Client: The target is the bacterial endoribonuclease YbeY: MKIWIRNRQKHIPLNLRKIRKAAQRILTELGLLEAELSLLFVDDLQIQALNRRYLHRDKPTNVLAFPMRKGEFSTLHVQLLGDLVISVETAKRQSNRFGLDEMGMIILLMVHGVLHLIGYEHEGIKKGAQEMAIKQKELFKRVKSVLEQI

The starting design is a 70-residue minibinder: MPKFSKSEKRAVFKEARRVFNKFEERLEPHEGAALAIFLLMFPDDPAKASNARILKIYKLLQKIEARLGQ

Computed backbone of the complex, before any changes:
């Protein structure tokens, strides 16, 4: 597996070693042992600019997913999952609502984003959302447990 | 999967930056996103990008030039 991590914000310090281990565990738990994933950590201004310019979404912007397994590039490389863009500032603000610390919230957003990259969003709203919620809960619990042992 | 040399990967990055800056608002949303993220992820060493990503960007640049470069 190939995991690319770029931190482009300085507002909140990140433990990139833990983030890499979490991403590795997420892909392992999903059986994606040969997958490629890119993680871009940004501030609110950067993610808002990307969301406004390229996605035109009305929903809150804590994570953006740019799948490479969909659209005109889906046939080029099935192991290249795509890119996740995560606002660290938004993650910090939302962590208390979820009863998580900042790392826990970042892990939750990575789990959520990876499930989107592998296609849970295209099964229709009710069925896809239900399956995704179950997977997200189970996967998050396992990943967090592994990282707490370190 | 096509293999790209380190110099070819750097050339693809340089061309991606040129195209992104030249056509920015005329790019389709998915084109602009793909180029912007590539430029943001690999600014220091484009040769670290995988052959799969470079191929994606290379093919995208060919399509953009065919549509906008004439």
């Amino acid at each position: 597996m190939k995991i690319w991590i770029r931190n482009r914000q300085k507002h909140i310090p990140l433990n990139l070693r833990k983030i890499r281990k979490a991403a590795q565990r997420i892909l392992t738990e999903l059986g994606l042992l040969e997958a490629e994933l890119s993680l871009l950590f940004v501030d609110d201004l950067q993610i808002q600019a990307l969301n406004r310019r390229y996605l035109h979404r009305d929903k809150p912007t804590n994570v953006l997913a740019f799948p490479m397994r969909k659209g005109e590039f889906s046939t080029l490389h099935v192991q290249l999952l795509g890119d996740l863009v995560i606002s660290v500032e938004t993650a910090k603000r939302q962590s208390n609502r979820f009863g998580l610390d900042e790392m826990g919230m970042i892990i939750l957003l990575m789990v959520h984003g990876v499930l989107h990259l592998i296609g849970y969003e295209h099964e229709g709203i009710k069925k896809g959302a239900q399956e995704m919620a179950i997977k997200q809960k189970e996967l998050f619990k396992r990943v967090k447990s592994v990282l707490e042992q370190i | 999967m096509p293999k790209f040399s380190k110099s070819e990967k750097r050339a693809v990055f340089k061309e991606a930056r040129r195209v992104f800056n030249k056509f920015e608002e005329r790019l389709e949303p998915h084109e602009g996103a793909a180029l912007a993220i590539f430029l943001l992820m690999f600014p220091d060493d484009p040769a670290k990008a995988s052959n799969a990503r470079i191929l994606k960007i290379y093919k995208l640049l060919q399509k953009i030039e065919a549509r906008l470069g004439q």

How does it sit?

Consultant: Its second helix lies across target Tyr54, Phe66 and Leu40, with binder Met41 against the strands carrying Trp4, Arg6 and Ser38. From the third helix, binder Arg53 pairs with target Asp83, and Lys56 touches Met68 and Phe73. All structures and binding outcomes here are predictions from a modelled interface, not measurements.

Client: Binder Pro29 rests on target Tyr54. In the model, does P29D tighten or loosen the complex?

Consultant: It tightens it. Aspartate forms a salt bridge with target Arg53 and hydrogen-bonds to His56, while binder Gly32's backbone bonds to target Tyr54. An acid probably suits this basic, polar patch. This design becomes the incumbent, the basis for further mutations until something beats it.

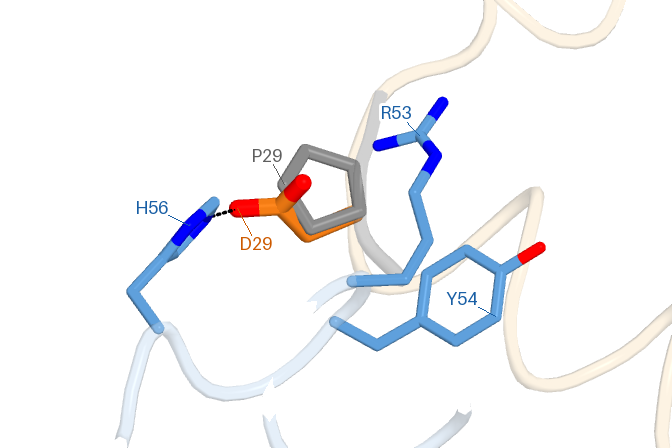
P29D beside target Arg53, Tyr54 and His56, with the old side chain gray, the new one orange and target residues blue. Each close-up shows one of several predicted models, with close polar atoms joined by dashes; the text counts only contacts that most of the models share.

Client: Binder Leu55 grazes target Phe73. What's L55I likely to do to binding?

Consultant: Likely diminish it, so leucine stays. Isoleucine makes no steady contact. Losing so faint a touch explains little, though branching near the backbone may suit the helix less well.

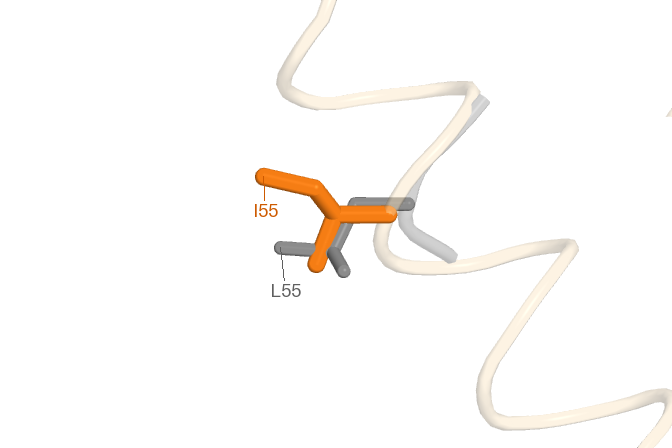
L55I, with no target residue close enough to draw.

Client: Binder Glu25 just brushes target Arg53. Does binding get worse or better with E25G?

Consultant: Most likely neither. Glycine has no lasting contact, suggesting the glutamate adds little. Ties leave the incumbent in place.

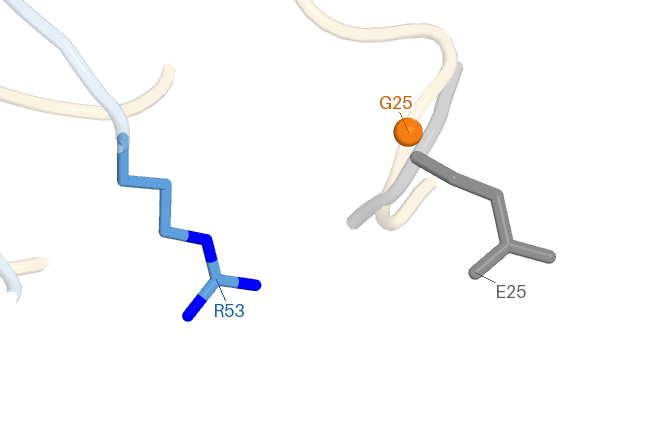
E25G near target Arg53.

Client: Besides Glu25, binder Pro43 touches target Arg6, and Lys56 touches Phe73. Does E25D+P43E+K56Y tighten or loosen the modelled complex?

Consultant: It tightens it, and all three carry forward. Asp25 makes no steady contact, Glu43 pairs with target Arg6 and Arg8, and Tyr56 nestles against Met68, Phe73 and Leu80. Binder Leu40's backbone also bonds to both arginines. Charge pairing and hydrophobic burial are both plausible causes, but neither is isolated.

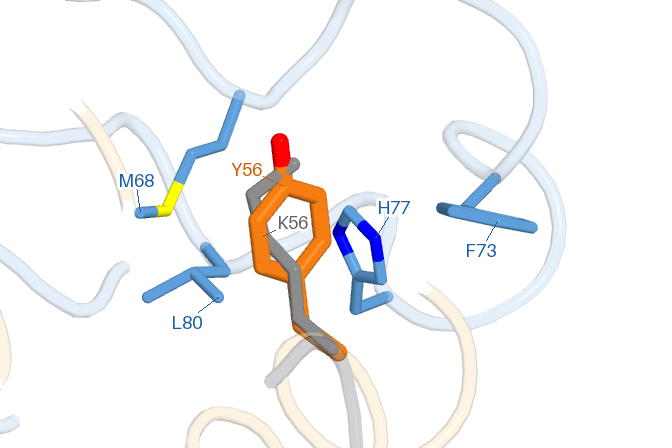
K56Y among target Met68, Phe73, His77 and Leu80.

Client: Binder Leu60 leans on target Phe73. What should L60A do to binding?

Consultant: Likely nothing. Alanine hardly reaches the ring, so that contact seems dispensable.

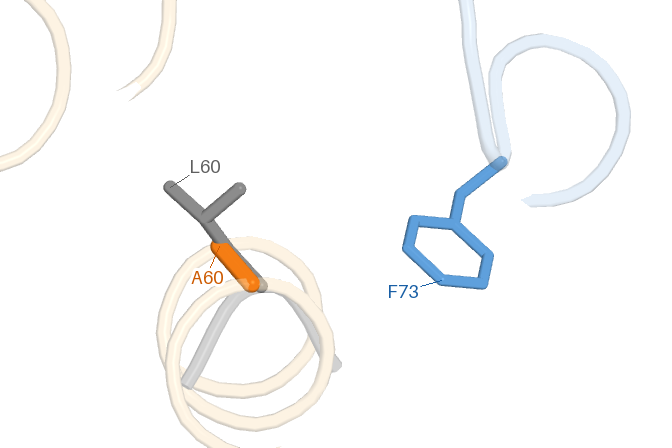
L60A beside target Phe73.

Client: Binder Asp29 contacts target Tyr54 and His56, Gly32's backbone bonds to Tyr54, and Ala52 skims Glu36 and Leu80. Is binding worse or better with D29K+G32F+A52Y?

Consultant: Worse, most likely. Binder Phe32 reaches target Leu50 and Arg53, and Tyr52 reaches His77 and Gln79, but the hydrogen bonds from positions 29 and 32 vanish. Lysine near target Arg53 may also be repelled, though the blame cannot be apportioned.

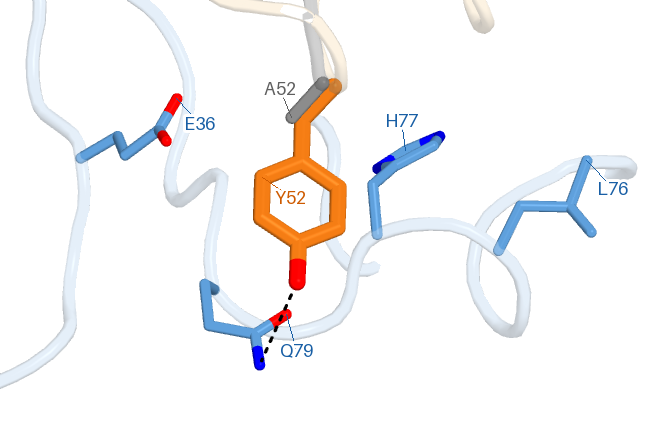
A52Y with target Glu36, Leu76, His77 and Gln79.

Client: Binder Arg53 bonds to target Ser38, touches Met68 and pairs with Asp83. Does R53K tighten or loosen things?

Consultant: Neither; the modelled complex holds about as well. Lysine keeps only the salt bridge, suggesting positive charge is what counts.

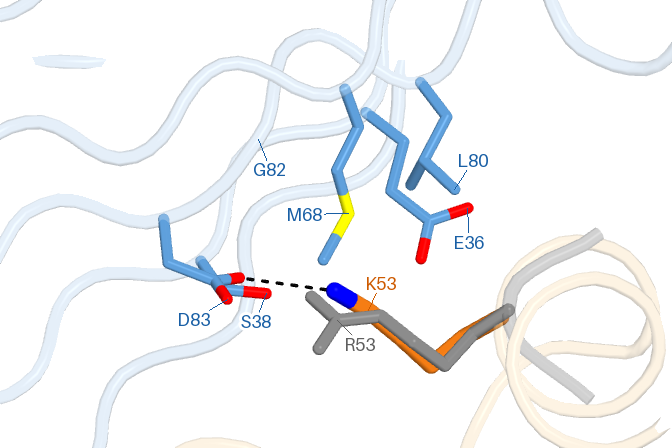
R53K near target Ser38, Met68 and Asp83.

Client: Binder Leu40 lies against target Arg8 and Leu40, its backbone bonding to Arg6 and Arg8. What's L40F likely to do?

Consultant: Likely diminish binding. Phenylalanine keeps the side-chain contacts, but the bond to target Arg6 goes, as does binder Met41's contact with Ser38. The large ring may fit awkwardly.

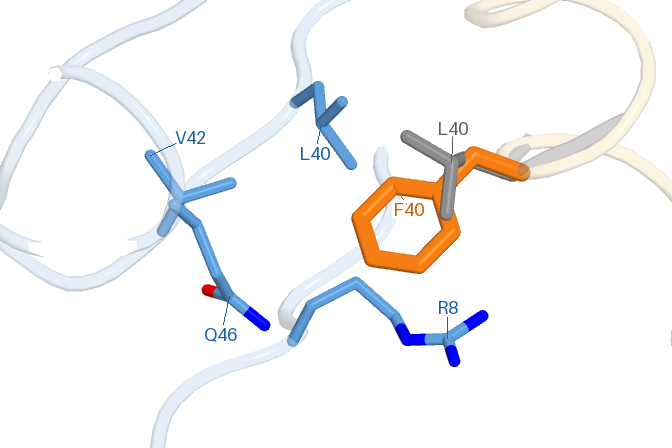
L40F beside target Arg8 and Leu40.

Client: Binder Ala33 sits on target Tyr54 and Phe66, and Tyr56 on Met68, Phe73 and Leu80. Worse or better with A33G+Y56A?

Consultant: Worse, most likely. Gly33 scarcely meets its two rings, Ala56 keeps only target Phe73, and binder Gly32 loses its hydrogen bond. Thinner packing at either site could be responsible, as could glycine's flexibility.

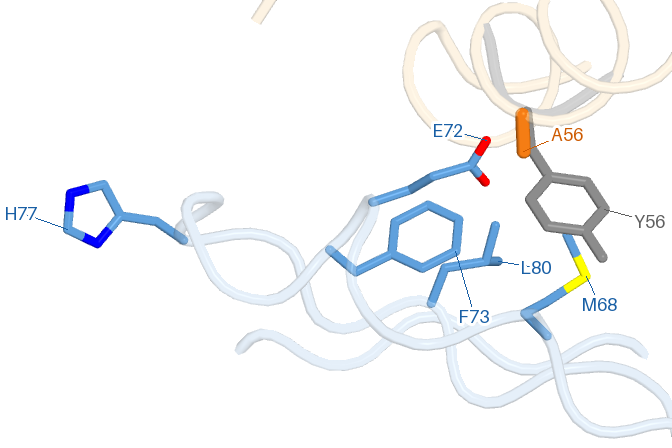
Y56A facing target Met68, Phe73 and Leu80.

Client: Does Y56M, replacing that same tyrosine, tighten or loosen the complex?

Consultant: Neither, in the model. Methionine misses target Leu80 but still covers Met68 and Phe73, so a sizeable hydrophobic side chain apparently suffices.

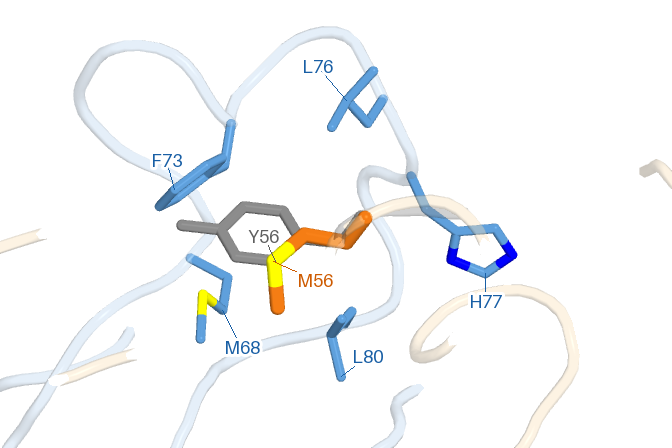
Y56M facing target Met68, Phe73 and Leu80.

Client: Binder Phe20 grazes target Arg53 and Tyr54, Met41 packs against Trp4, Arg6, Ser38 and Leu40, and Arg53 pairs with Asp83. What might F20H+M41K+R53Y do to binding?

Consultant: Likely diminish it sharply. Binder His20 hydrogen-bonds to target Tyr54, Lys41 to Ser38 and Trp4's backbone, and Tyr53 to Asp83. Yet the salt bridge to Asp83 is gone, and target Arg6 loses its bonds to binder Leu40 and Glu43. Burying lysine near an arginine is one possible cost, and neutralizing position 53 is another.

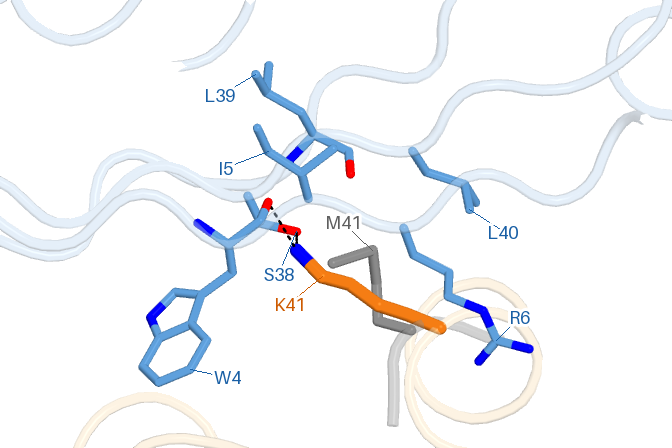
M41K against target Trp4, Arg6, Ser38 and Leu40.

Client: Binder Phe42 touches target Trp4, Arg53 pairs with Asp83, and Lys63 with Glu72. Is F42L+R53K+K63F worse or better for binding?

Consultant: Most likely neither. Leu42 only brushes target Arg6, Lys53 preserves the salt bridge, and Phe63 shifts to Phe73. The lost contacts are either minor or offset by new packing.

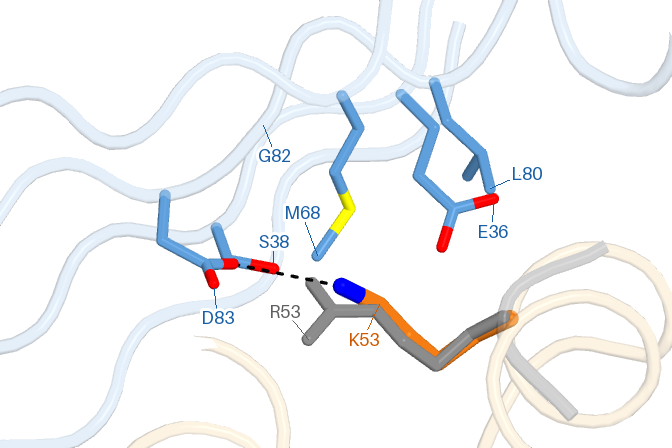
R53K with target Ser38, Met68 and Asp83.

Client: Binder Ile37 meets target Phe66 and Asp83, Met41 spans the strands, and Leu60 meets Phe73. Does I37Q+M41L+L60I tighten or loosen the complex?

Consultant: The model has it loosening greatly. Gln37 and Ile60 keep their partners, but Leu41 retains only target Ser38, and backbone bonds from binder Gly32 and Leu40 disappear. Methionine's flexible reach may be missed, although polar glutamine against target Phe66 could also hurt.

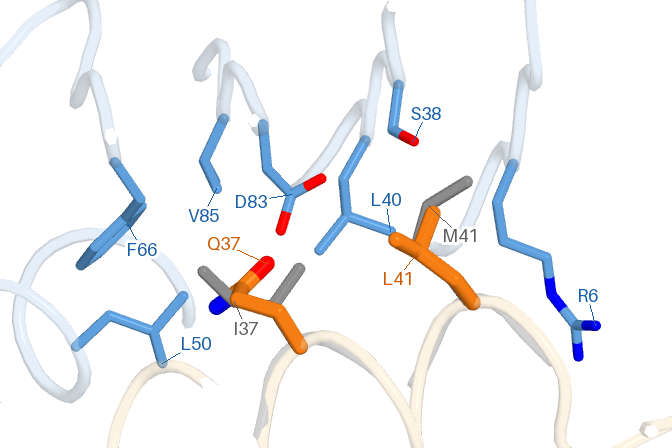
M41L and I37Q near target Arg6, Ser38, Leu40, Phe66 and Asp83.

Client: Binder Leu40 contacts target Arg6, Arg8 and Leu40, and Phe42 contacts Trp4. What's L40Y+F42M likely to do?

Consultant: Likely diminish binding. Met42 still touches target Trp4, while Tyr40 packs as before but loses the backbone bond to Arg8. The resemblance to L40F points toward the bulky ring, without clearing Met42.

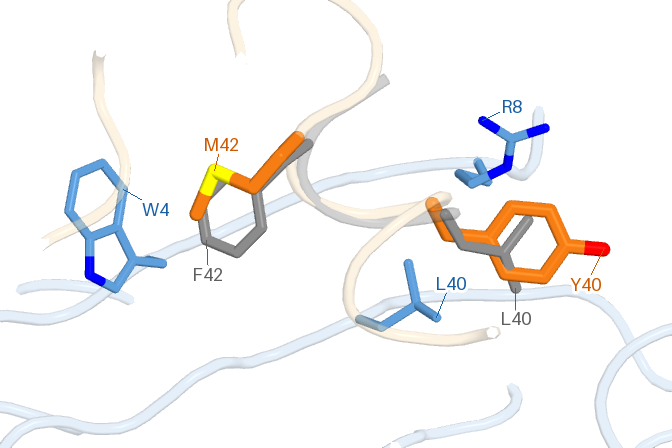
L40Y and F42M beside target Trp4, Arg8 and Leu40.

Client: Binder Asp29 bonds to target His56, Lys48 skims Trp4, and Arg53 pairs with Asp83. Worse or better with D29S+K48E+R53K?

Consultant: Worse, most likely. Ser29 keeps only target Tyr54, and Lys53 only Asp83. Glu48 gains a salt bridge to target Arg6, but binder Leu40 and Asp44 lose contacts with it. Since R53K alone looks neutral, suspicion falls on the other two.

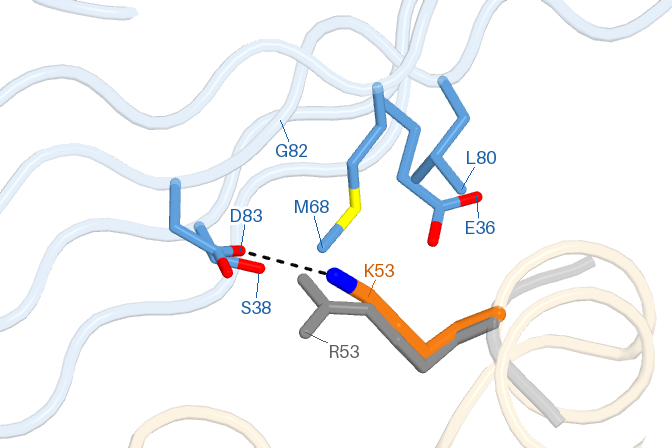
R53K beside target Ser38, Met68 and Asp83.

Client: Does K48M, replacing that lysine at the edge of target Trp4, tighten or loosen the complex?

Consultant: Neither; predicted binding is about level. Methionine settles onto the tryptophan, but the extra packing seems to add little.

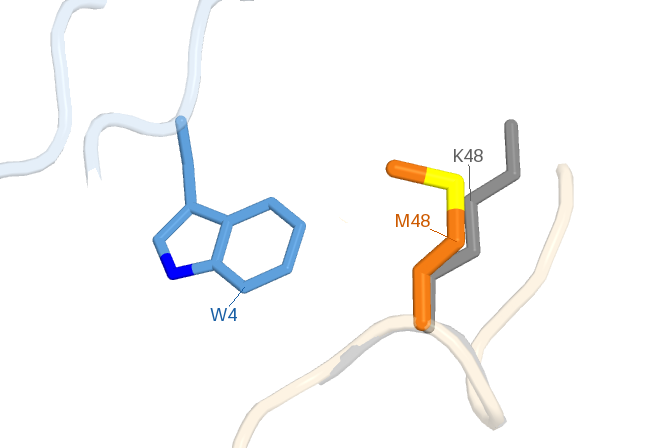
K48M beside target Trp4.

Client: Binder Ala36 touches target Tyr54, and Leu55 now brushes Leu76. What should A36K+L55N do to binding?

Consultant: Likely enhance it, and this becomes the incumbent. Lys36 stays on target Tyr54, while Asn55 hydrogen-bonds to His77, which binder Met1 also reaches. Binder Asp29 regains its salt bridge to target Arg53 as Glu24 swaps its own for a backbone bond. A polar partner for target His77 may help, but the mutations share the credit.

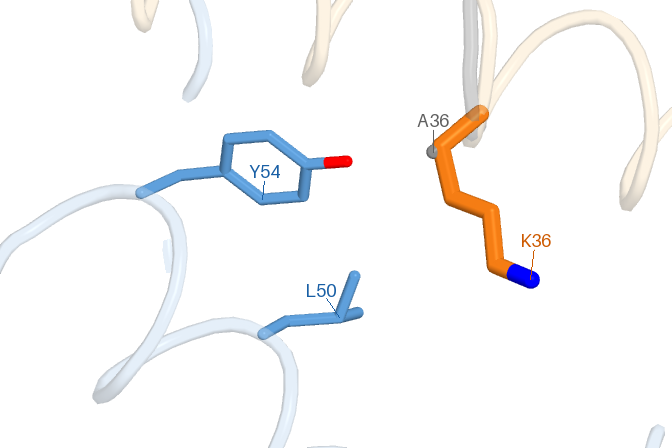
A36K near target Leu50 and Tyr54.

Client: Binder His30 has no steady contact, Lys36 lies on target Tyr54, and Leu40 holds Arg6, Arg8 and Leu40. Is H30E+K36E+L40H worse or better?

Consultant: Most likely neither. Glu30 stays uninvolved. Glu36 touches target Leu50, bonds to Tyr54 and pairs with Arg53, which loses binder Asp29. His40 keeps the packing but neither backbone bond. Gains may balance losses, so those bonds alone may not explain the phenylalanine and tyrosine results.

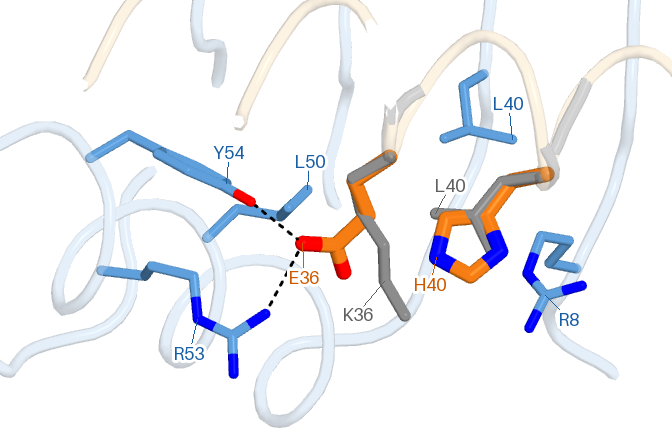
L40H and K36E near target Arg8, Leu40, Leu50, Arg53 and Tyr54.

Client: Binder Phe20 grazes target Tyr54. Does F20Y tighten or loosen the modelled complex?

Consultant: Neither. The new hydroxyl bonds to target Tyr54, but binder Asp29 loses its salt bridge, perhaps an even trade.

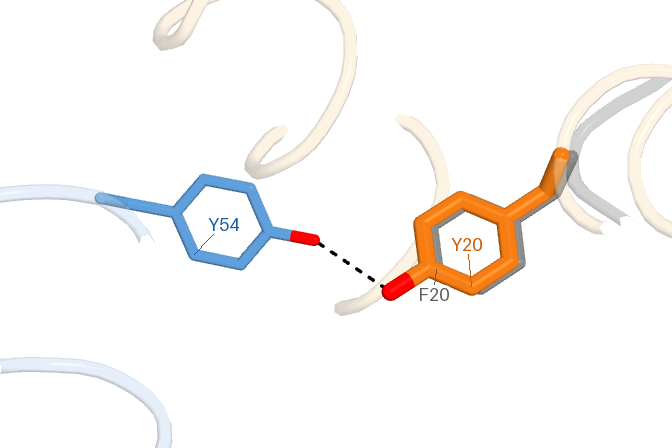
F20Y beside target Tyr54.

Client: Which design comes out best?

Consultant: The one carrying E25D+P29D+A36K+P43E+L55N+K56Y. It has a confidently modelled interface and is predicted to bind far better than the start.

Its sequence is: MPKFSKSEKRAVFKEARRVFNKFEDRLEDHEGAALKIFLLMFEDDPAKASNARINYIYKLLQKIEARLGQ

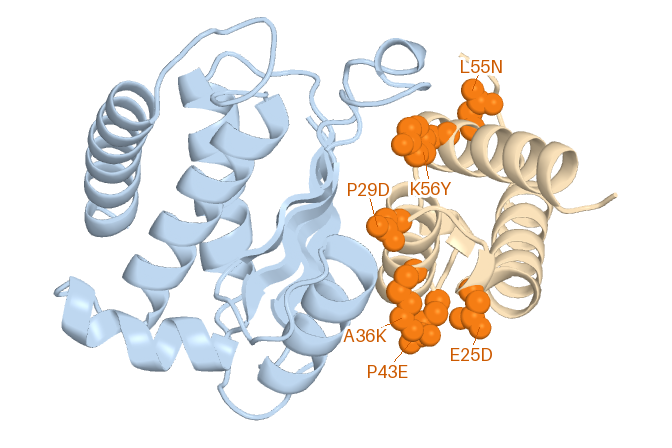
The final complex, with the target pale blue, the binder pale orange and side chains changed from the start as orange spheres.

Client: So what does this target want from a binder?

Consultant: The predictions favor acids at binder positions 29 and 43, facing the target's Arg53–His56 and Arg6–Arg8 patches, and arginine or lysine at 53 for target Asp83. Between these they favor close hydrophobic packing: Ala33 and Ile37 by target Phe66, Leu40 beside Arg8, Met41 across the strands, and tyrosine or methionine at 56 against Met68 and Phe73. Asn55 and Lys36 are favored as a pair, while positions 20, 25, 48 and 60 look more forgiving.

They disfavor isoleucine at 55 and large aromatic rings at 40. With less certainty, because these mutations come in groups, they also argue against removing the acid at 29, shrinking 33 and 56 together, putting glutamine at 37 or tyrosine at 53, and replacing Met41.